Client: The target is an unannotated protein from Actinomycetes, possibly a single domain of it, and the binder is a 66-residue minibinder.
Target sequence: MHQTSQDLPPQVGVVVAYSGADDETARSVAMHISFADPLYLAREDVPADEVEKERQIVTEITRQEGKPEAQIDKIVEGRLSAFYKQVALLEQDYARDDKQKVSKVLSDAGLKVSGFARFKVGA
Starting binder sequence: EAYIAFYLDDGEKVIIIAWRDEDIREVMVELVKAMEEGKLPFPKEILKKIYKKLFKLLKKEKKKKR

This is the structural model for those sequences.
Amino acid sequence: MHQTSQDLPPQVGVVVAYSGADDETARSVAMHISFADPLYLAREDVPADEVEKERQIVTEITRQEGKPEAQIDKIVEGRLSAFYKQVALLEQDYARDDKQKVSKVLSDAGLKVSGFARFKVGA
Amino acid sequence: EAYIAFYLDDGEKVIIIAWRDEDIREVMVELVKAMEEGKLPFPKEILKKIYKKLFKLLKKEKKKKR
């Protein structure tokens, strides 16, 4: 027996701790976090062992694609850069305007984020 | 969406957002659970201040429920 409409939409809650006066922009950044799901604040916060696990994964993928061995290191570094943009809030493109990085949105608004958390709720 | 905002003791601010008002309380509860597990990407001093505020807010909501 299957329910055809039993799943509620995934619901997300976000907590942001910040300093600065621009509360509207802070709320907009919280909305960005809900969509973009960053795991870390800054690229420096990503544990070294997670970076090395990702490096191994993307290296193997790059080799399986048949890329020349001489090009693999450069391709892998580019893929690691993309990894940081995926997982670190301050490296992400802003969901509301992908021509800006989140770090620039915050600095232009005079905001500093000290921490955040994202939770699945209402499921 | 729903949100609440509050000041910490040092003048930093916290905003919590969710889809609905009832989800805000669930976010606060999940945040407390995650603090007890020690897996949040916050400085420890900020977590202590958030915890104190959350505890007061959760007690205040219980009193409002009759």
Structures and outcomes alike are computed: each result is a predicted shift in binding, and nothing here is measured.

Client: The first variant carries E30Y+L31P+L40K. How does it compare with the starting design?

Consultant: E30Y+L31P+L40K is computed to be strongly unfavorable, so the starting design remains the working design. In it, E30 and L31 sit on the binder's first helix, E30 against target F119 and L31 against target V15 and F119, while L40, in the loop after that helix, only grazes A117 and F119. The variant's predicted pose is too uncertain to read new contacts from. A likely contributor is L31P, since proline interrupts the backbone hydrogen bonding of a helix.

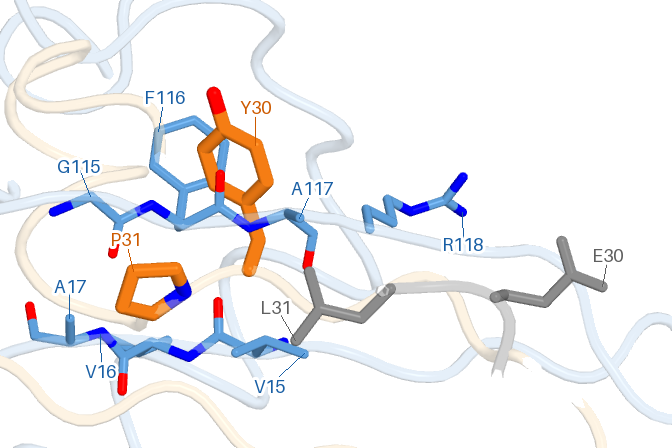
E30Y and L31P laid onto the earlier design's pose, with the old side chains gray, the new ones orange and target residues including V15, F116 and A117 blue. Here and below, any dashes link polar atoms that lie close in one sampled model; the discussion ignores those that don't recur across predictions.

Client: Next is A18S+E30D+A34G, again on the starting design. What happens?

Consultant: This one, too, is computed to be strongly unfavorable, and it is set aside. On the helix, E30 and A34 both rest against target F119. D30 only brushes F119, K120 and V121, and G34 has no lasting contact. Nearby V27 also loses target V121. On the second strand, residue 18 grazes target V12 and G13 either way. New contacts from Y3 to target R27 and from W19 to V12 and M31 don't rescue the prediction. Perhaps the smaller side chains at 30 and 34 leave F119 poorly covered.

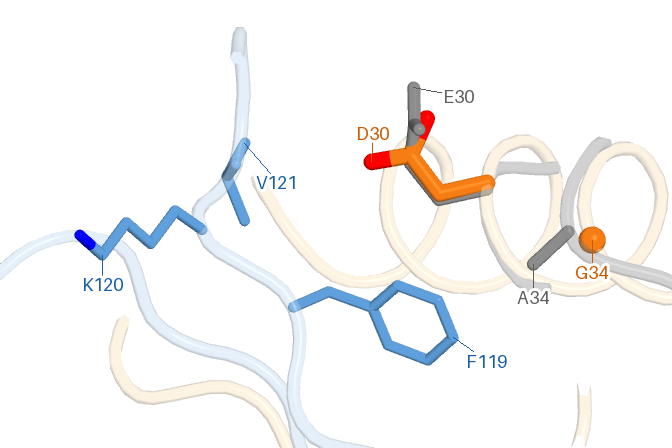
E30D and A34G on the binder helix, near target residues F119, K120 and V121.

Client: What about I15Y+I17S+V27W?

Consultant: Strongly unfavorable, by computation, and not adopted. I15 and I17 lie on the central strand, where their backbones hydrogen-bond with target V16 and V14. I15's side chain lies against V16, Y18 and R27, and I17's against V14, A30 and M31. V27, on the helix, covers target G13 and V121. The variant has no trustworthy pose, so its contacts can't be compared. I17S may be part of the problem, because it puts a polar group where a nonpolar one meets A30 and M31.

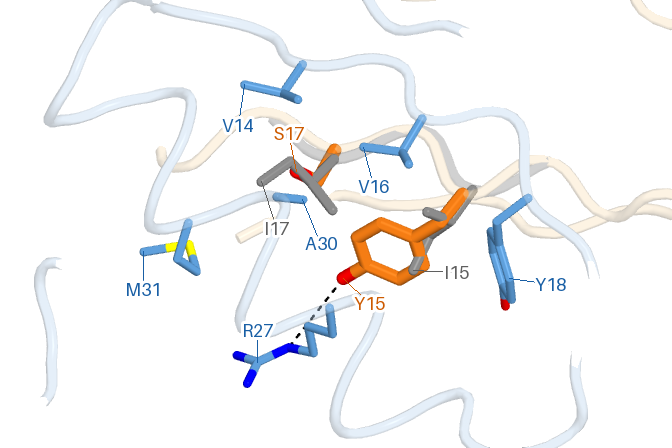
I15Y and I17S on the binder's central strand, near target residues V14, V16, Y18, R27, A30 and M31.

Client: And D21E+D23Y+P41A?

Consultant: D21E+D23Y+P41A is computed to be favorable, and all three mutations enter the working design. At the start of the helix, D23 merely skims target V121 and G122, whereas Y23 settles against G122. Residue 21 has no steady contact before or after. In the loop, P41 lightly touches L39, S114, G115 and F116, and A41 keeps only a light touch on S114. The gain may come from Y23, whose large aromatic ring offers more surface than a short charged side chain, but the three mutations aren't separated.

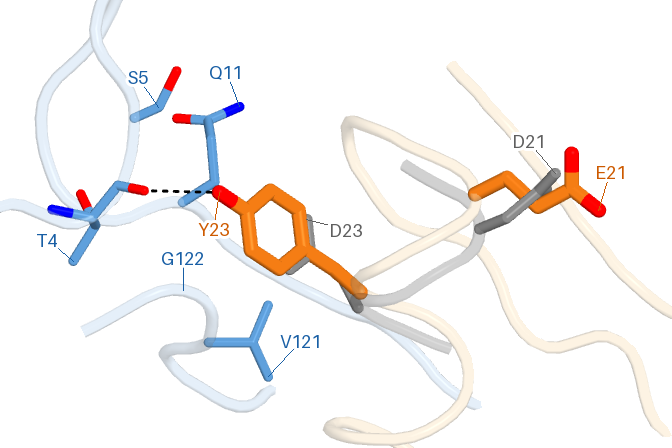
D23Y and D21E at the start of the binder helix, near target residues Q11, V121 and G122.

Client: On that new working design, how does Y3F+I17A+F42M do?

Consultant: It is computed to be unfavorable, so the working design doesn't change. F3, on the first strand, keeps target R27 and adds M31. A17 holds its backbone hydrogen bond with V14 but gives up side-chain contact with V14, A30 and M31. In the loop, F42 covers target A17, G115, F116 and A117; M42 reaches V15, G115 and F116 but drops A17 and A117. Neighboring P43 also leaves S114. One possible reason is that methionine lacks the broad aromatic face of phenylalanine.

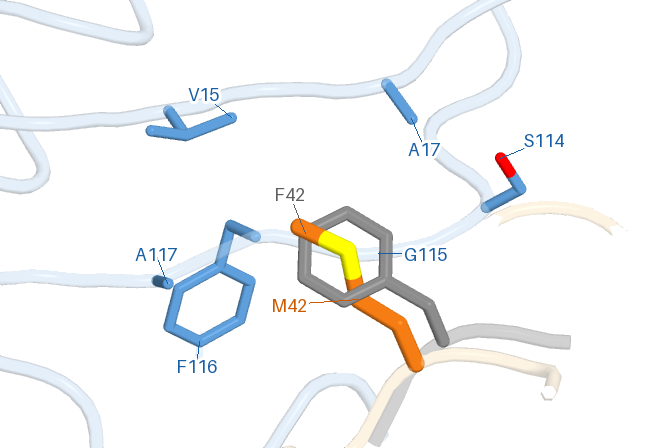
F42M in the binder loop, near target residues V15, A17, S114, G115, F116 and A117.

Client: Does I16A+I17V+V27L do any better?

Consultant: No gain is predicted: the variant is computed to be unfavorable and is dropped. I16 rests against target V15, while A16 just grazes V14 and V15. V17 retains the backbone hydrogen bond with V14 and finds L8, but its side chain loses V14, A30 and M31. L27 actually gains V15 and F119 while keeping G13 and V121. Elsewhere, W19 picks up P10 and I15 loses V16. The smaller nonpolar surface of A16 may contribute, though the set can't be untangled.

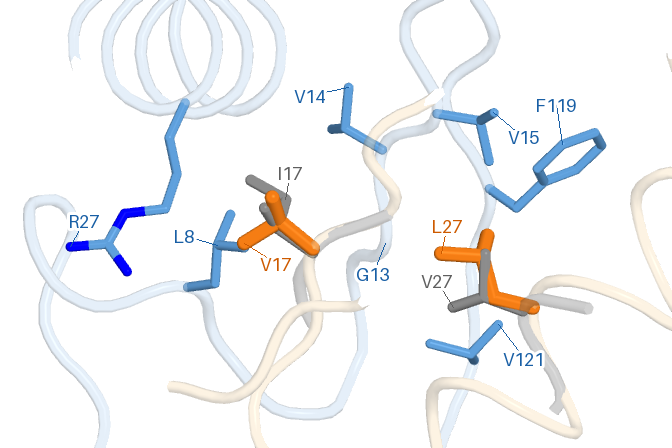
I17V and V27L, near target residues L8, V14, V15, F119 and V121.

Client: V27L comes back in V27L+F42V+P43L. What is predicted?

Consultant: Once more the result is computed to be unfavorable, and the working design stands. L27 keeps target G13 and V121 and adds F119. V42, however, is left with a faint touch on S114, in place of F42's contacts with A17, G115, F116 and A117. L43 trades P43's contact with S114 for G115 and F116, and I46 gains A17. Meanwhile V14 loses A17, I17 loses A30 and W19 loses Q11. Valine is probably too small to replace phenylalanine's coverage at 42.

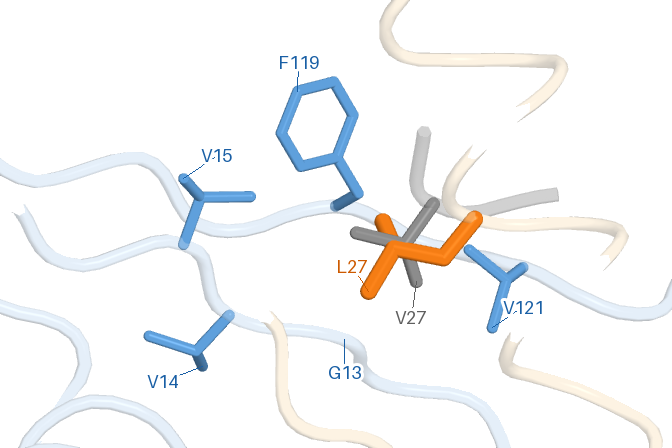
V27L on the binder helix, near target residues G13, V14, V15, F119 and V121.

Client: Consider W19E+E26Q+L31Y.

Consultant: W19E+E26Q+L31Y is computed to be favorable and becomes the new working design. In the loop after the central strand, W19 rests against target Q11, while E19 only skims L8, P10, Q11 and V12. On the helix, Q26 keeps E26's contact with V121 and its side-chain hydrogen bond to the backbone of G122. Y31 still meets V15 and F119, as L31 does. Nearby, L40 gains F119 and F42 gains V15. These contacts don't show which mutation matters.

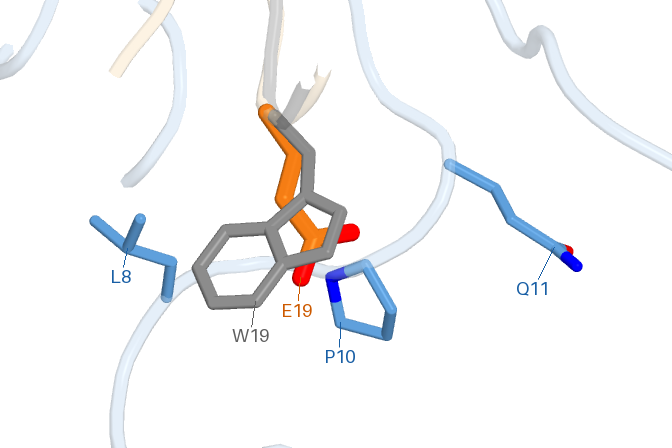
W19E in the binder loop, near target residues L8, P10 and Q11.

Client: Now Q26E+Y31L+F42M, which restores two of the earlier residues.

Consultant: That variant is computed to be unfavorable, and Q26, Y31 and F42 all stay. E26 and L31 make the same listed contacts as the residues they replace. The visible change is in the loop: M42 keeps target G115 and F116 but loses V15, A17 and A117. P43 also loses S114, and E12 on the central strand loses Y18. Methionine's lack of an aromatic ring is again a plausible reason, but the two restored residues could also contribute.

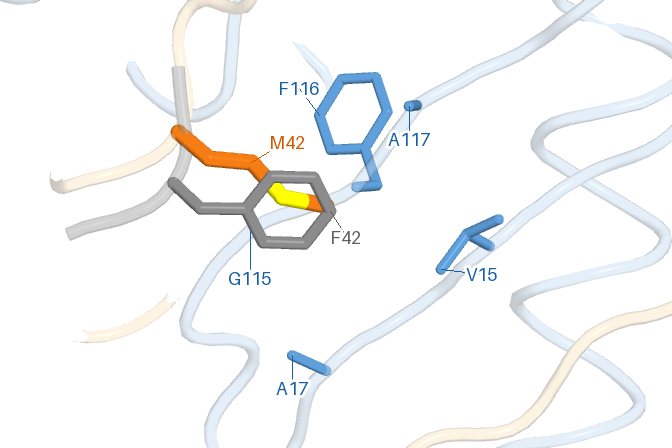
F42M in the binder loop, near target residues V15, A17, G115, F116 and A117.

Client: Suppose Q26 is kept and the set is Y3F+Y31L+F42M.

Consultant: The prediction is still unfavorable, and the working design is unchanged. F3 holds on to target R27, and L31 to V15 and F119. M42 touches V15, G115 and F116 but not A17 or A117. A41 gains a backbone hydrogen bond with F116, yet E12 loses Y18 and P43 loses S114. Restoring E26 therefore isn't needed for an unfavorable result when Y31L and F42M are together; the narrower contact of M42 may again be a reason.

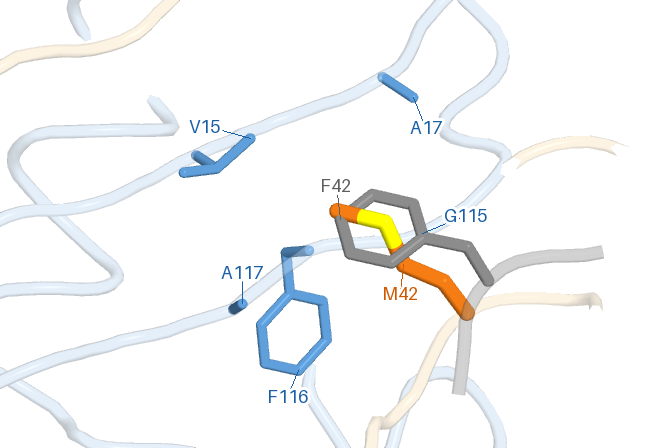
F42M in the binder loop, near target residues V15, A17, G115, F116 and A117, in the variant with Y3F and Y31L.

Client: What does Y3F+G11E+I17A do?

Consultant: Y3F+G11E+I17A is computed to be about neutral, so it isn't carried forward. F3 keeps target R27 and adds M31. E11, on the central strand, grazes Y18, S19 and G20, where G11 has no steady contact. A17 keeps the backbone hydrogen bond with V14 but loses side-chain contact with V14, A30 and M31, while I15 gains A26. Y3F+I17A also appears in the unfavorable variant with F42M. That hints that F42M is the costly part there, although the backgrounds differ and G11E is new.

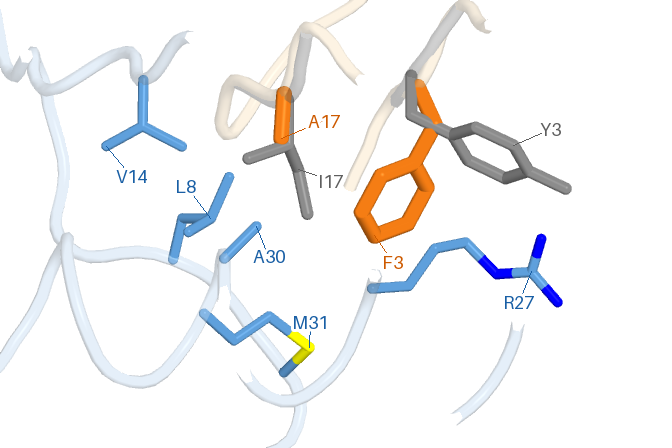
I17A and Y3F on neighboring binder strands, near target residues L8, V14, R27, A30 and M31.

Client: And I17L+V27L+A34K?

Consultant: Computed to be strongly unfavorable, this set is rejected. L17 keeps its backbone hydrogen bond with V14 and its contacts with A30 and M31, losing only side-chain contact with V14. L27 keeps target G13 and F119 but loses V121. K34 still lies against F119, as A34 does. Farther off, Y23 loses both V121 and G122, and E12 loses Y18, while I46 gains S114. A34K may contribute by bringing a long, charged side chain to nonpolar F119, but no variant isolates it.

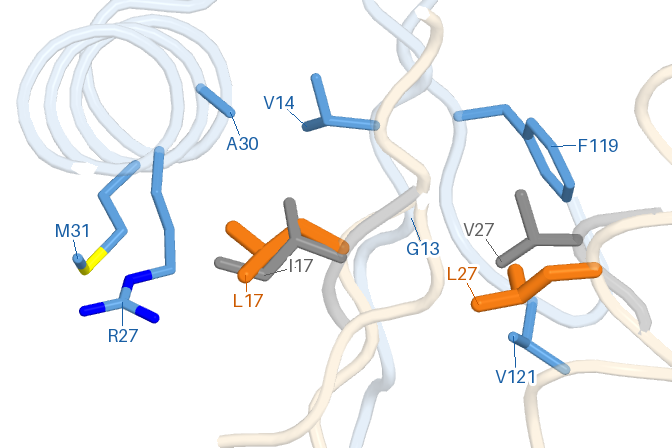
I17L and V27L, near target residues G13, V14, A30, M31, F119 and V121.

Client: How about Y7N+V14A+I17M?

Consultant: The set is computed to be about neutral, and the working design is kept. Residue 7, on the first strand, has no steady target contact before or after. V14 rests against target A17, while A14 only skims V16, A17 and Y18. M17 retains the backbone hydrogen bond and all of I17's contacts, and adds R27. E12, though, loses both Y18 and its hydrogen bond to S114. Methionine's long nonpolar side chain may offset some of these losses.

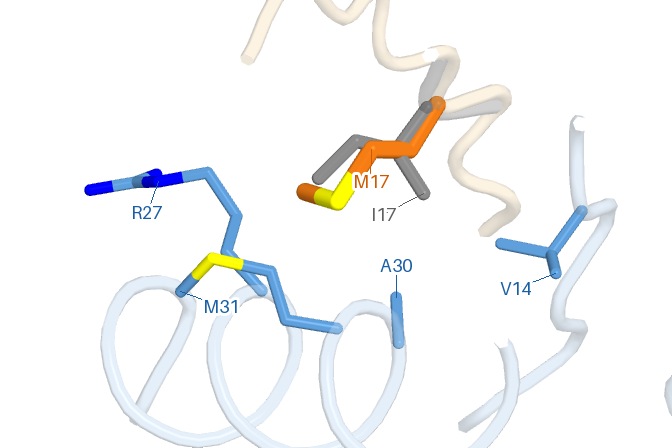
I17M on the binder's central strand, near target residues V14, R27, A30 and M31.

Client: I15V+I16M+E19D looks milder on paper. Is it?

Consultant: It is computed to be about neutral and isn't adopted. V15 keeps its backbone hydrogen bond with target V16 and its contacts with Y18 and R27, losing only side-chain contact with V16. M16 stays against V15. D19 rests on Q11, where E19 skims L8, P10, Q11 and V12. The likely reason is that the chemistry is conserved: nonpolar residues replace nonpolar ones, and one acid replaces another.

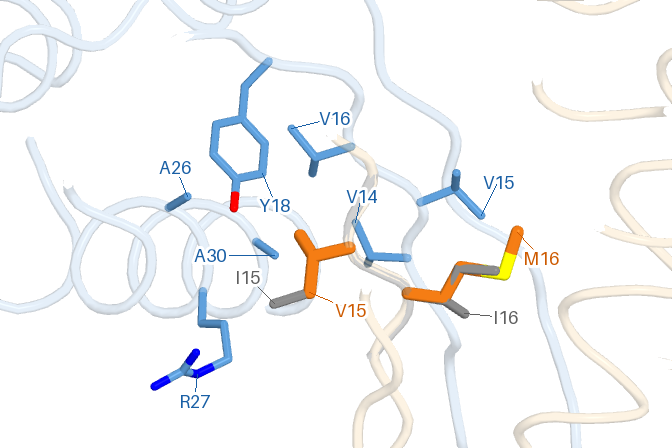
I15V and I16M on the binder's central strand, near target residues V14, V15, V16, Y18 and R27.

Client: Now I15V comes with E30P+K59E.

Consultant: I15V+E30P+K59E is computed to be strongly unfavorable, and the working design remains. V15 makes the same contacts as in the neutral variant. P30 keeps target F119 and even adds V121, while residue 59, on the second helix, has no steady contact either way. Only P43's loss of S114 stands out, so the contacts don't explain the size of the drop. E30P is a reasonable suspect, since proline disrupts helix hydrogen bonding, but K59E isn't tested apart from it.

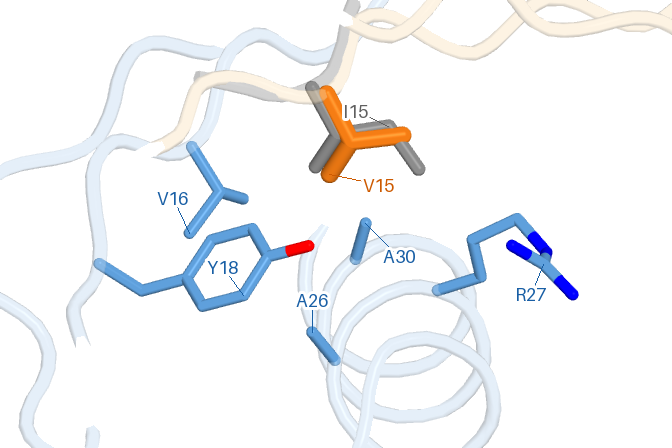
I15V on the binder's central strand, near target residues V16, Y18, A26, R27 and A30.

Client: And E12I+K13P+F42V?

Consultant: Here the change is computed to be unfavorable, and it is not kept. E12 rests against target Y18 and hydrogen-bonds to S114; I12 only grazes A17, Y18 and S114. P13 keeps K13's backbone hydrogen bond and contact with Y18, but loses the side-chain hydrogen bond to the backbone of G20 and the salt bridge with D23. V42 has no steady contact, and P43 loses S114. Y31 gains A117, and I46 gains A17 and S114. Part of the cost may be that uncharged proline cannot pair with acidic D23.

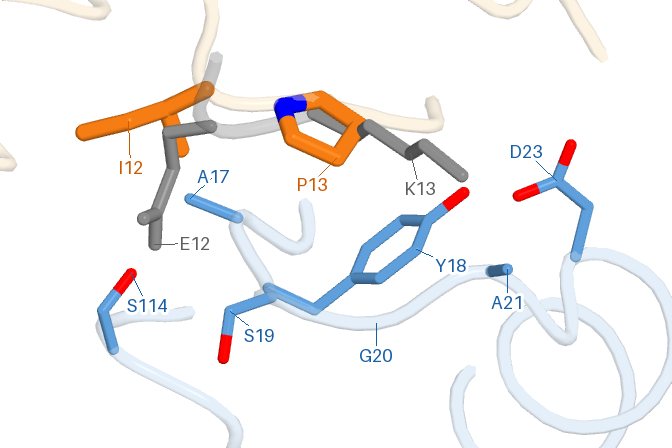
K13P and E12I on the binder's central strand, near target residues Y18, G20, D23 and S114.

Client: Which design is best overall?

Consultant: The best is the working design set by W19E+E26Q+L31Y, which also carries D21E+D23Y+P41A. Against the starting design, it is computed to be favorable.
Final binder sequence: EAYIAFYLDDGEKVIIIAEREEYIRQVMVEYVKAMEEGKLAFPKEILKKIYKKLFKLLKKEKKKKR

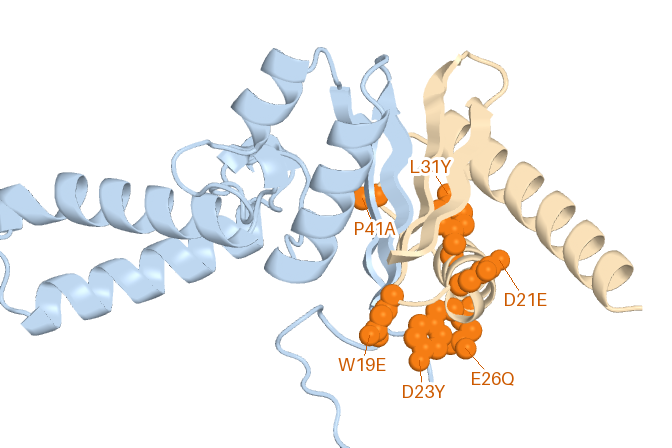
The whole final complex, with the target pale blue, the binder pale orange and the side chains that differ from the start shown as orange spheres.

Client: What, then, does this target want from a binder?

Consultant: The predictions favor a central strand, binder residues 13 to 17, that pairs with target V14, V16 and Y18 through its backbone. Its side chains at 14 to 17 should be mostly nonpolar. There is some freedom: V14A, I15V, I16M, I17A and I17M all appear in neutral variants. Serine at 17 is a risk, though it is tested only in company. Lysine at 13 suits target D23, and glutamate at 12 can reach S114 and Y18, though one neutral variant loses both contacts.

On the helix, the predictions favor tyrosine at 23 beside V121 and G122, glutamine at 26, and tyrosine at 31 against V15 and F119. Valine at 27 is the safer choice, since leucine brings no gain in any set. Glutamate at 30 and alanine at 34 are best left alone: every set that changes either is strongly unfavorable. Prolines within this helix are best avoided too.

In the loop, phenylalanine at 42 is the clearest preference, covering V15, A17, G115, F116 and A117. Every set with methionine or valine there is unfavorable, though neither is tested alone.